# Sequence changes in a minibinder against a Bacteroides glycosyltransferase

Target, a glycosyltransferase from Bacteroides (possibly one domain of it): MIAPLLSIITVNYNNKSGLIRTLNSIKNQESVFFEHIIIDANSTDGSKDAILLYEKEITFPLYWVSEPDNGIYDGMNKGIKQAHGEYLFFLNSGDTLISNTILQEIAFRW

Starting binder: RKIRLLIPYISASQFKSPKEVEEYVEKVRKQNEKVADDFQEKYGEEIEVEDDPIYVNRDPKNY

Co-folded model of the target and the binder:
């Protein structure tokens, strides 16, 4: 099938509360096709459980993994490697999209 | 394939001065450029880094 044009990459380590804010902002995006990639650095704070719940709530493609890494840049590289989109951007845990329509408003540029 | 890594714009309302905004944006740019360079060294794939008007709120803990 057709691969998504946009890949959103989230890197998380022991920031469950920030992760939840990030996931909610992505989950609420309207009328744009994208994939989401979550790279968790083997968090122990319940982040994995939050990702599992998110996976049940969304309808867009999601890939996620939890495994040890060698720091934030290692996680970011893992995300790029997994991404299928021509356009990628990082929205790491704690960061949020400013509105539910921002991706839709700029999609014509991709 | 051709990969374009987008650097989102940030909301200026998170900051109290133009200097703080400029410093923050520069940190994000350097981080994304480093990741792109590391990926190219490791896997040999070229990544083009460019700005995009995707507006985000940044968590202070990430910077």
């Amino acid at each position: 099938m057709i691969a998504p044009l946009l890949s959103i990459i989230t890197v998380n380590y022991n920031n469950k509360s920030g992760l939840i804010r990030t996931l909610n902002s992505i989950k609420n995006q309207e009328s744009v096709f994208f994939e989401h990639i979550i790279i968790d650095a083997n968090s122990t704070d319940g982040s994995k459980d939050a990702i599992l719940l998110y996976e049940k709530e969304i309808t867009f493609p999601l890939y996620w993994v939890s495994e040890p890494d060698n720091g934030i840049y290692d996680g970011m590289n893992k995300g790029i490697k997994q991404a299928h989109g021509e356009y990628l951007f990082f929205l790491n845990s704690g960061d949020t999209l400013i509105s539910n329509t921002i991706l839709q408003e700029i999609a014509f540029r991709w | 394939r051709k990969i374009r890594l987008l650097i989102p714009y940030i909301s200026a309302s998170q900051f109290k001065s133009p200097k703080e905004v400029e410093e923050y944006v520069e940190k994000v740019r350097k981080q994304n450029e480093k990741v792109a360079d590391d990926f190219q060294e490791k896997y040999g794939e070229e990544i083009e880094v460019e700005d995009d008007p995707i507006y985000v709120n940044r968590d202070p803990k990430n910077y």

All structures and binding effects described here are computed predictions, not experimental results.

Trial 1. Q31M/N32Y changes the binder's first helix, where Q31 rests on target Y73 and M76 and N32 grazes target F90. Predicted affinity is essentially unchanged, and the starting design remains the parent sequence. M31 keeps both contacts and Y32 reaches target M76 and F90, but binder V35 loses F90, so the added packing may just replace existing packing.

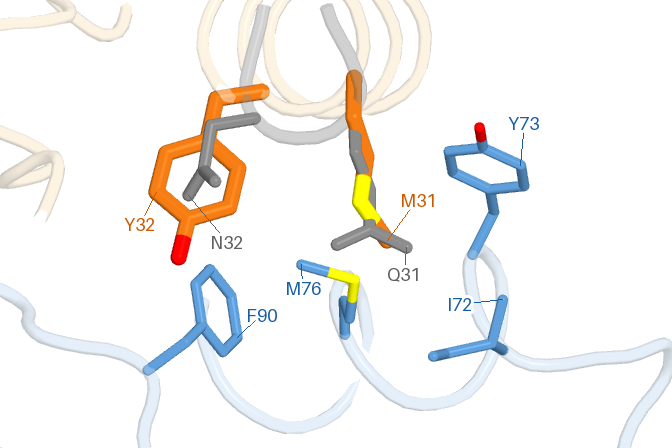
Q31M/N32Y beside target Y73, M76 and F90, with old side chains gray, new ones orange and target residues blue. Here and below, any dashes link polar atoms that lie close in one sampled model; the text follows the consensus of the predictions, so the two can differ.

Trial 2. In R4N/L5F/V35L, the binder's strand residue R4 pairs its backbone with target E86 and L88, forms a salt bridge to E86 and hydrogen-bonds to Y87. L5 packs against target L88 and F90, and V35 against Y73, M76 and F90. The variant is far inferior by the score. No reliable pose emerges; losing a charge while enlarging two packing residues may be too disruptive.

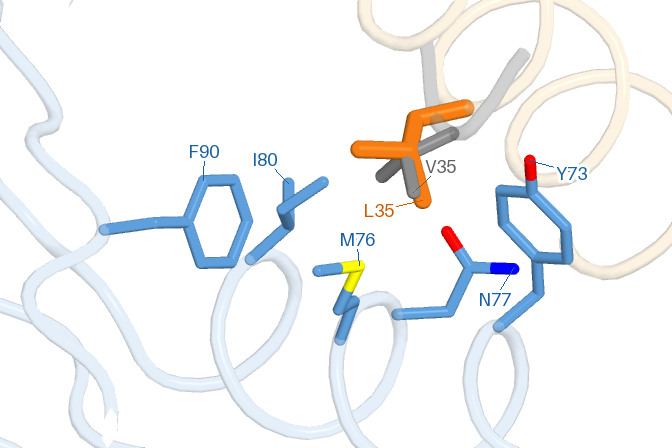
V35L with target Y73, M76, N77, I80 and F90.

Trial 3. K2I/Y55I/R58Q alters three binder loop residues. K2 skims target E86, Y55 makes a backbone hydrogen bond to target I98 and covers I98 and I102, and R58 forms a salt bridge with target D95. Predicted affinity falls. I55 keeps only its packing on I98, and neutral Q58 touches D95 without the charge pair. Either loss could loosen the loop.

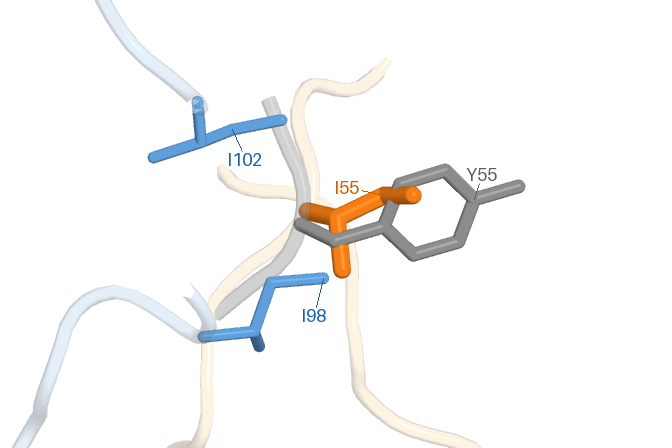
Y55I near target I98 and I102.

Trial 4. K42Q/P53I replaces a helix lysine with no stable target contact and a loop proline lying against target R109. It underperforms the parent sequence in silico. The model cannot place this binder with confidence, so contacts offer no explanation, though proline's rigidity may help shape the loop.

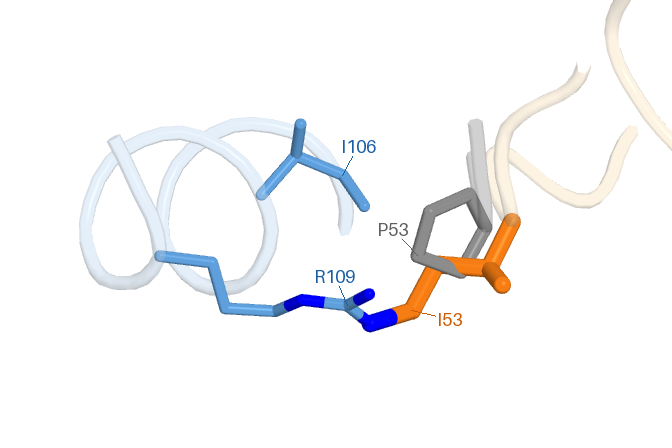
P53I alongside target I106 and R109.

Trial 5. L6M/N32D changes binder L6, which pairs with the backbone of target L88 and packs against Y87 and W110, and N32, at the edge of target F90. The pair is inferior by the score. Its pose is uncertain, but a carboxylate beside a hydrophobic patch is a plausible cost.

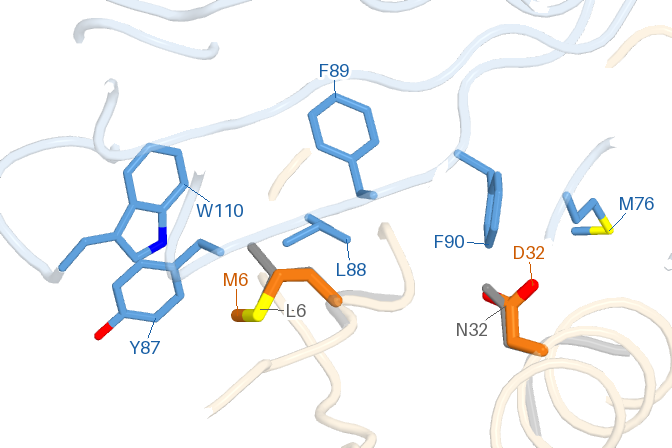
L6M/N32D among target M76, Y87, L88, F90 and W110.

Trial 6. R4K/I54L/D59E makes three conservative changes. Binder R4 engages target E86 and Y87, I54 nestles among target F89, L103, I106 and W110, and D59 has a salt bridge to target R21 and contacts with G94 and D95. Predicted affinity holds steady, and the parent sequence stays. K4 retains the strand pairing without the salt bridge, L54 touches only W110, and E59 disengages. The pose shifts, bringing binder Y9 onto target I98, I102 and I106, which may compensate.

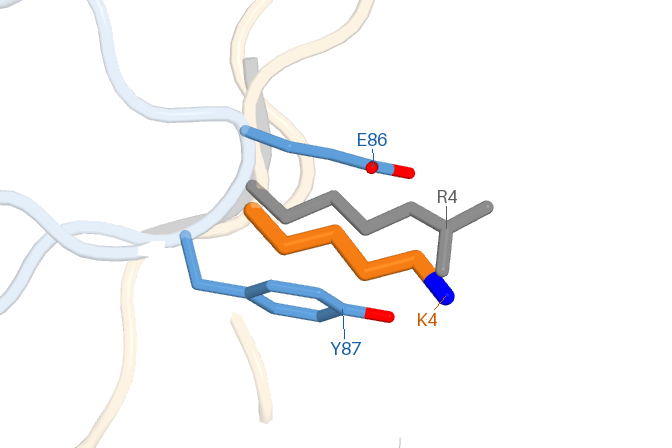
R4K next to target E86 and Y87.

Trial 7. With I3F/D59H, the changes fall on strand residue I3, which packs against target L88, and on D59, the partner of target R21. In silico, the variant underperforms. F3 still meets L88, but H59 has no lasting contact, and in a shifted pose binder D52 and P53 leave target W110 and R109. New contacts from binder Y9, S11 and K42 apparently do not make up the difference.

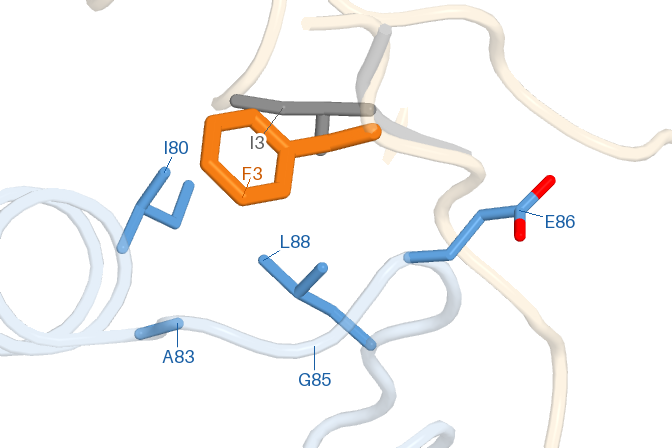
I3F with target I80, A83, E86 and L88.

Trial 8. V35Y/V56T/D59Q involves binder V35, set against target Y73, M76 and F90, V56, against target L91, and D59, paired with target R21. Predicted affinity drops, and no dependable pose is found. Tyrosine may crowd the space that valine fills, and threonine brings a hydroxyl to a nonpolar contact, but the effects cannot be separated.

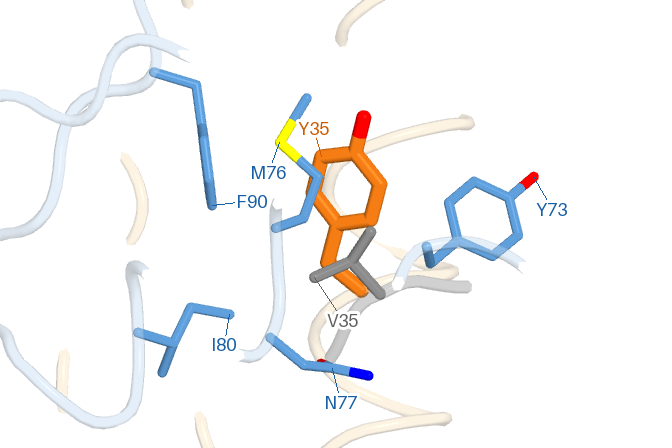
V35Y facing target Y73, M76, I80 and F90.

Trial 9. L6Q/I54M/N62D replaces binder L6, on target Y87 and W110, I54, in the hydrophobic patch around target I106, and N62, which hydrogen-bonds to target S93 and D95. The result is level with the parent sequence by the score and is not adopted. Q6 preserves the backbone pairing with target L88, M54 keeps I106 and W110, and D62 loses its partners. The pose shifts, and new contacts from binder Y9 to target I98 and I102 may offset the losses.

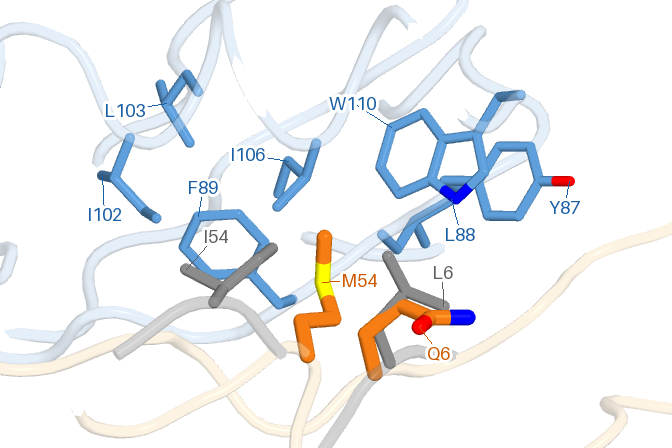
I54M/L6Q near target Y87, F89, I106 and W110.

Trial 10. L5V/Q31P/D38Q changes strand residue L5, on target L88 and F90, and two helix residues: Q31, on target Y73 and M76, and D38, which brushes Y73 and N77. Predicted affinity falls steeply. With no trustworthy pose, the cause is open. Proline inside a helix is a likely problem, and valine may leave a gap in the strand's packing.

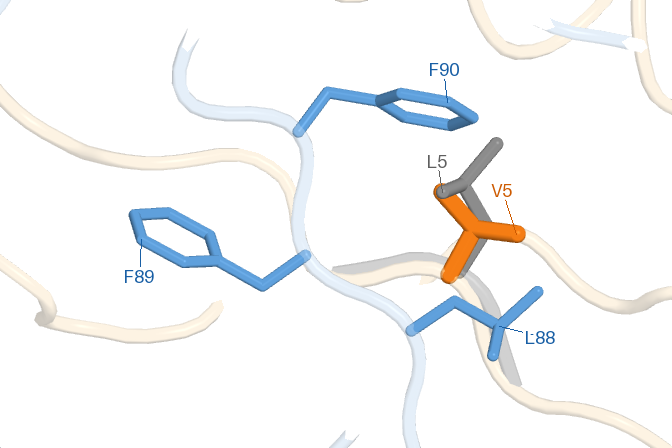
L5V beside target L88, F89 and F90.

Trial 11. Y43W/D59Y substitutes the binder's helix tyrosine lying on target K81 and the loop aspartate paired with target R21. The variant performs about like the parent sequence in silico and is set aside. W43 stays on K81, while Y59 moves to target I98 and I102 as the pose shifts. Binder Y9 and S11 gain backbone bonds to target I98 and T96, suggesting that another arrangement can stand in for the salt bridge.

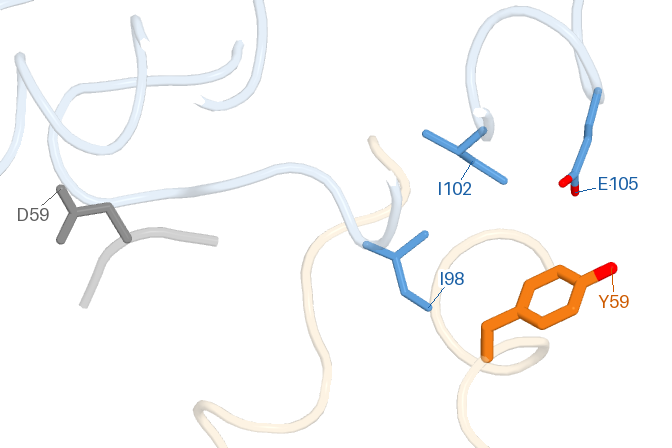
D59Y with target I98, I102 and E105, the old binder overlaid on the new pose.

Trial 12. In V25A/K34R/V56I, helix residue V25 has no steady contact with the target, K34 lies on target Y73, and loop residue V56 touches target L91. Predicted affinity rises, and this becomes the parent sequence. A25 remains off the interface and R34 stays on Y73, while I56 reaches target F89 as well as L91. Its extra carbon may fill that hydrophobic site better, although no trial isolates it.

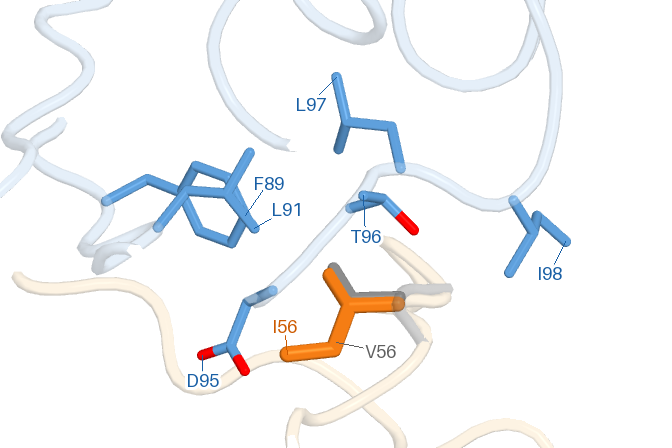
V56I among target F89, L91, D95 and L97.

Trial 13. I3L/D52S changes binder I3, on target L88, and loop residue D52, which hydrogen-bonds to target W110. It outperforms the parent sequence in silico by a wide margin and takes its place. L3 still packs against L88, and S52 only grazes target F89. Binder P53 gains target I106 and Y43 gains target N77, while I54 leaves W110. The binder may seat better, but these modest differences do not clearly explain so large a gain.

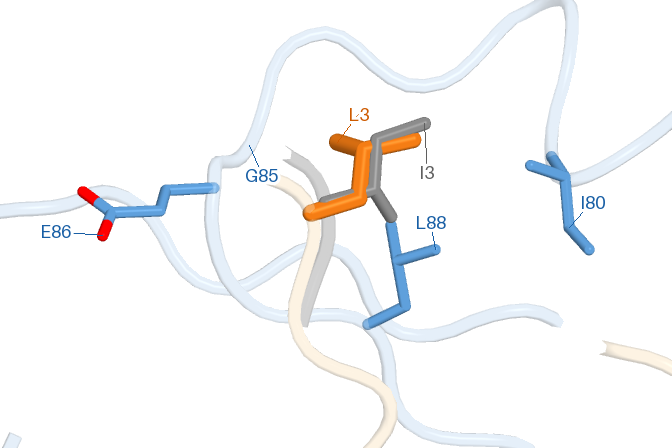
I3L with target I80, G85, E86 and L88.

Trial 14. R4I/R34V/D38Y replaces three charged binder residues. R4 bonds to target E86 and Y87, and in the current parent sequence R34 and D38 hydrogen-bond to target Y73 and N77, respectively. By the score, the variant is greatly inferior. I4 keeps the strand pairing but loses the side-chain bonds, and V34 hardly reaches Y73. Y38 still bonds to N77 and leans on Y73, while binder V35 loses its packing. Lost polar bonds and a reseated helix probably both contribute.

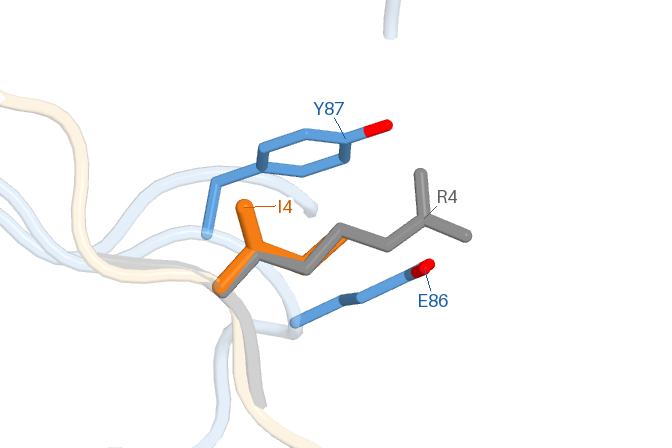
R4I against target E86 and Y87.

Trial 15. R4N/V35L/R58K changes the binder arginines paired with target E86 and D95, plus the valine on target Y73, M76 and F90. Predicted affinity declines. N4 bonds to the backbone of E86 but has no charge, L35 exchanges Y73 for target I80, and K58 keeps the salt bridge. That makes positions 4 and 35 the likelier causes.

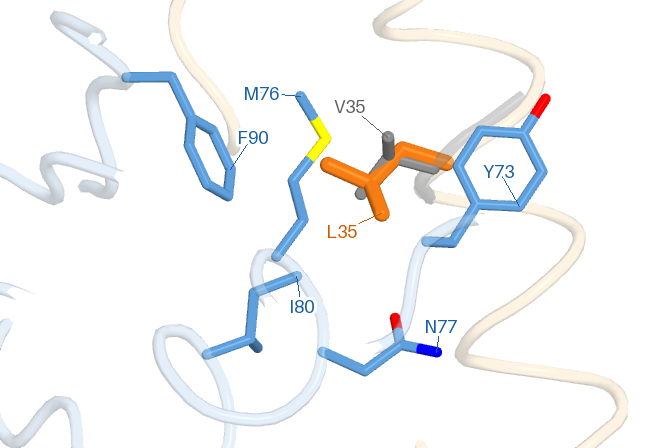
V35L among target Y73, M76, I80 and F90.

Trial 16. N57R/Y63R acts near the binder's C-terminus, where N57 pairs its backbone with target T96 and Y63 now has no stable contact. The score is much the same, so the parent sequence is retained. R57 keeps the backbone bond and adds packing on target I98, while R63 stays free. A contact made through the backbone plausibly tolerates a different side chain.

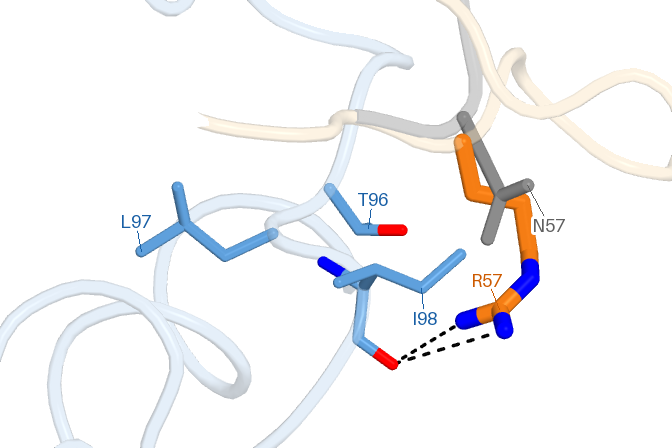
N57R along target T96, L97 and I98.

Trial 17. R1I/V35L/I56Y replaces binder R1, which hydrogen-bonds to the backbone of target A83, V35, on target Y73, M76 and F90, and I56, on target F89, L91 and D95. The variant underperforms badly in silico. I1 makes no steady contact, L35 again trades Y73 for I80, and Y56 loses F89. The ring may fit this site less well than isoleucine, though all three changes give up a contact.

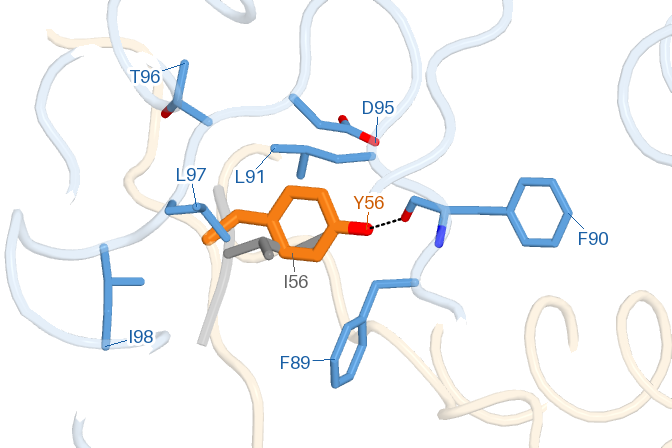
I56Y near target F89, L91, D95 and L97.

Trial 18. R4M/R34L/R58Q exchanges the binder arginines that engage target E86, Y73 and D95. It is inferior to the parent sequence by the score. M4 keeps the strand pairing and packs on target Y87, but L34 and Q58 scarcely meet their partners. Two salt bridges and the hydrogen bonds to Y87 and Y73 disappear, suggesting that similar bulk cannot replace arginine's polar tip.

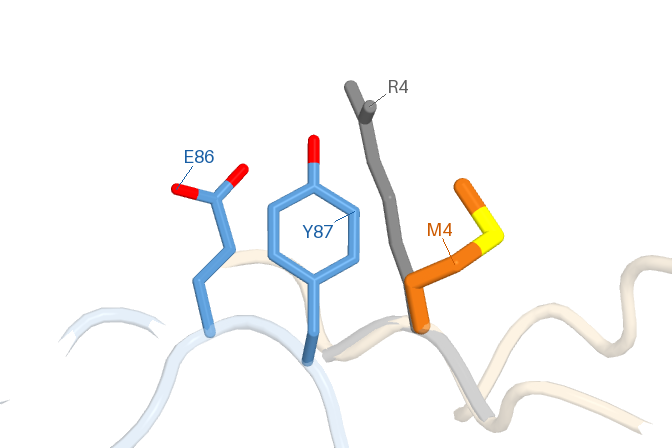
R4M beside target E86 and Y87.

Trial 19. K2N/F39L changes binder K2, in slight contact with target E86, and helix residue F39, which spans target N77, I80 and K81. Predicted affinity falls sharply. N2 is as peripheral as K2, whereas L39 touches only I80, and binder Y43 and I47 lose target N77 and I80, respectively. The phenylalanine ring probably supports this whole cluster, although it is not changed alone.

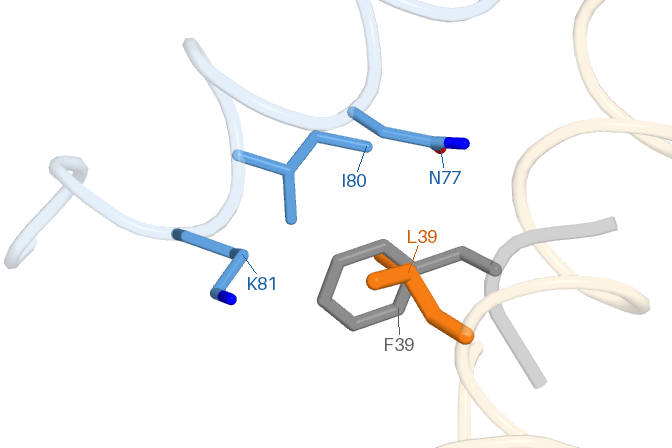
F39L against target N77, I80 and K81.

The best design comes from trial 13 and carries I3L/V25A/K34R/D52S/V56I. It is far superior to the starting binder by the score, and its interface is predicted with confidence.

Final binder: RKLRLLIPYISASQFKSPKEVEEYAEKVRKQNERVADDFQEKYGEEIEVEDSPIYINRDPKNY

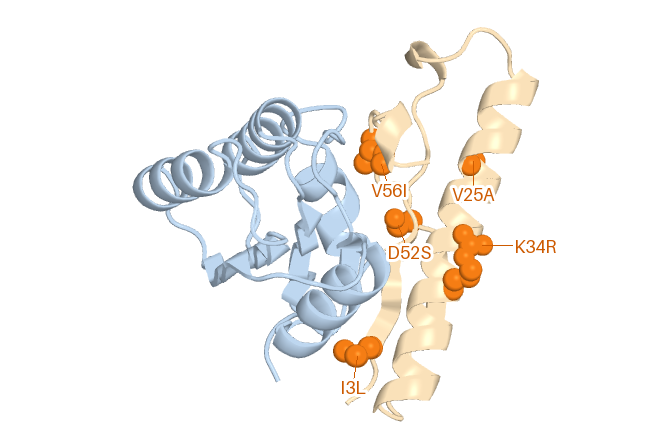
The final complex, with the target pale blue, the binder pale orange and side chains that differ from the start as orange spheres.

Because every trial combines changes, preferences at single positions are inferences. The predictions favor a binder strand that pairs with target E86 and L88, with leucines at binder positions 3, 5 and 6 packing on target Y87, L88 and F90. Position 4 appears to prefer a positive charge: lysine is tolerated in one combination, while every variant with a neutral residue there ranks lower.

Against the target helix from Y73 to K81, the predictions favor a compact V35 and an aromatic F39, flanked by hydrogen bonds from binder R34 and D38. In the binder's C-terminal loop, they favor aliphatic I54 and I56 on the patch formed by target F89, L91, L103 and I106, backbone bonds from Y55 and N57 to target I98 and T96, and a positive residue at 58 facing target D95. Binder D59 pairs with target R21, but it can be lost without a net predicted cost in some shifted poses, and the best design does without the bond from position 52 to target W110.

Changes to avoid, on these predictions, are larger side chains at binder position 35, a smaller one at 39, threonine or tyrosine at 56, proline within the helix, and loss of the positive charges at 4, 34 and 58.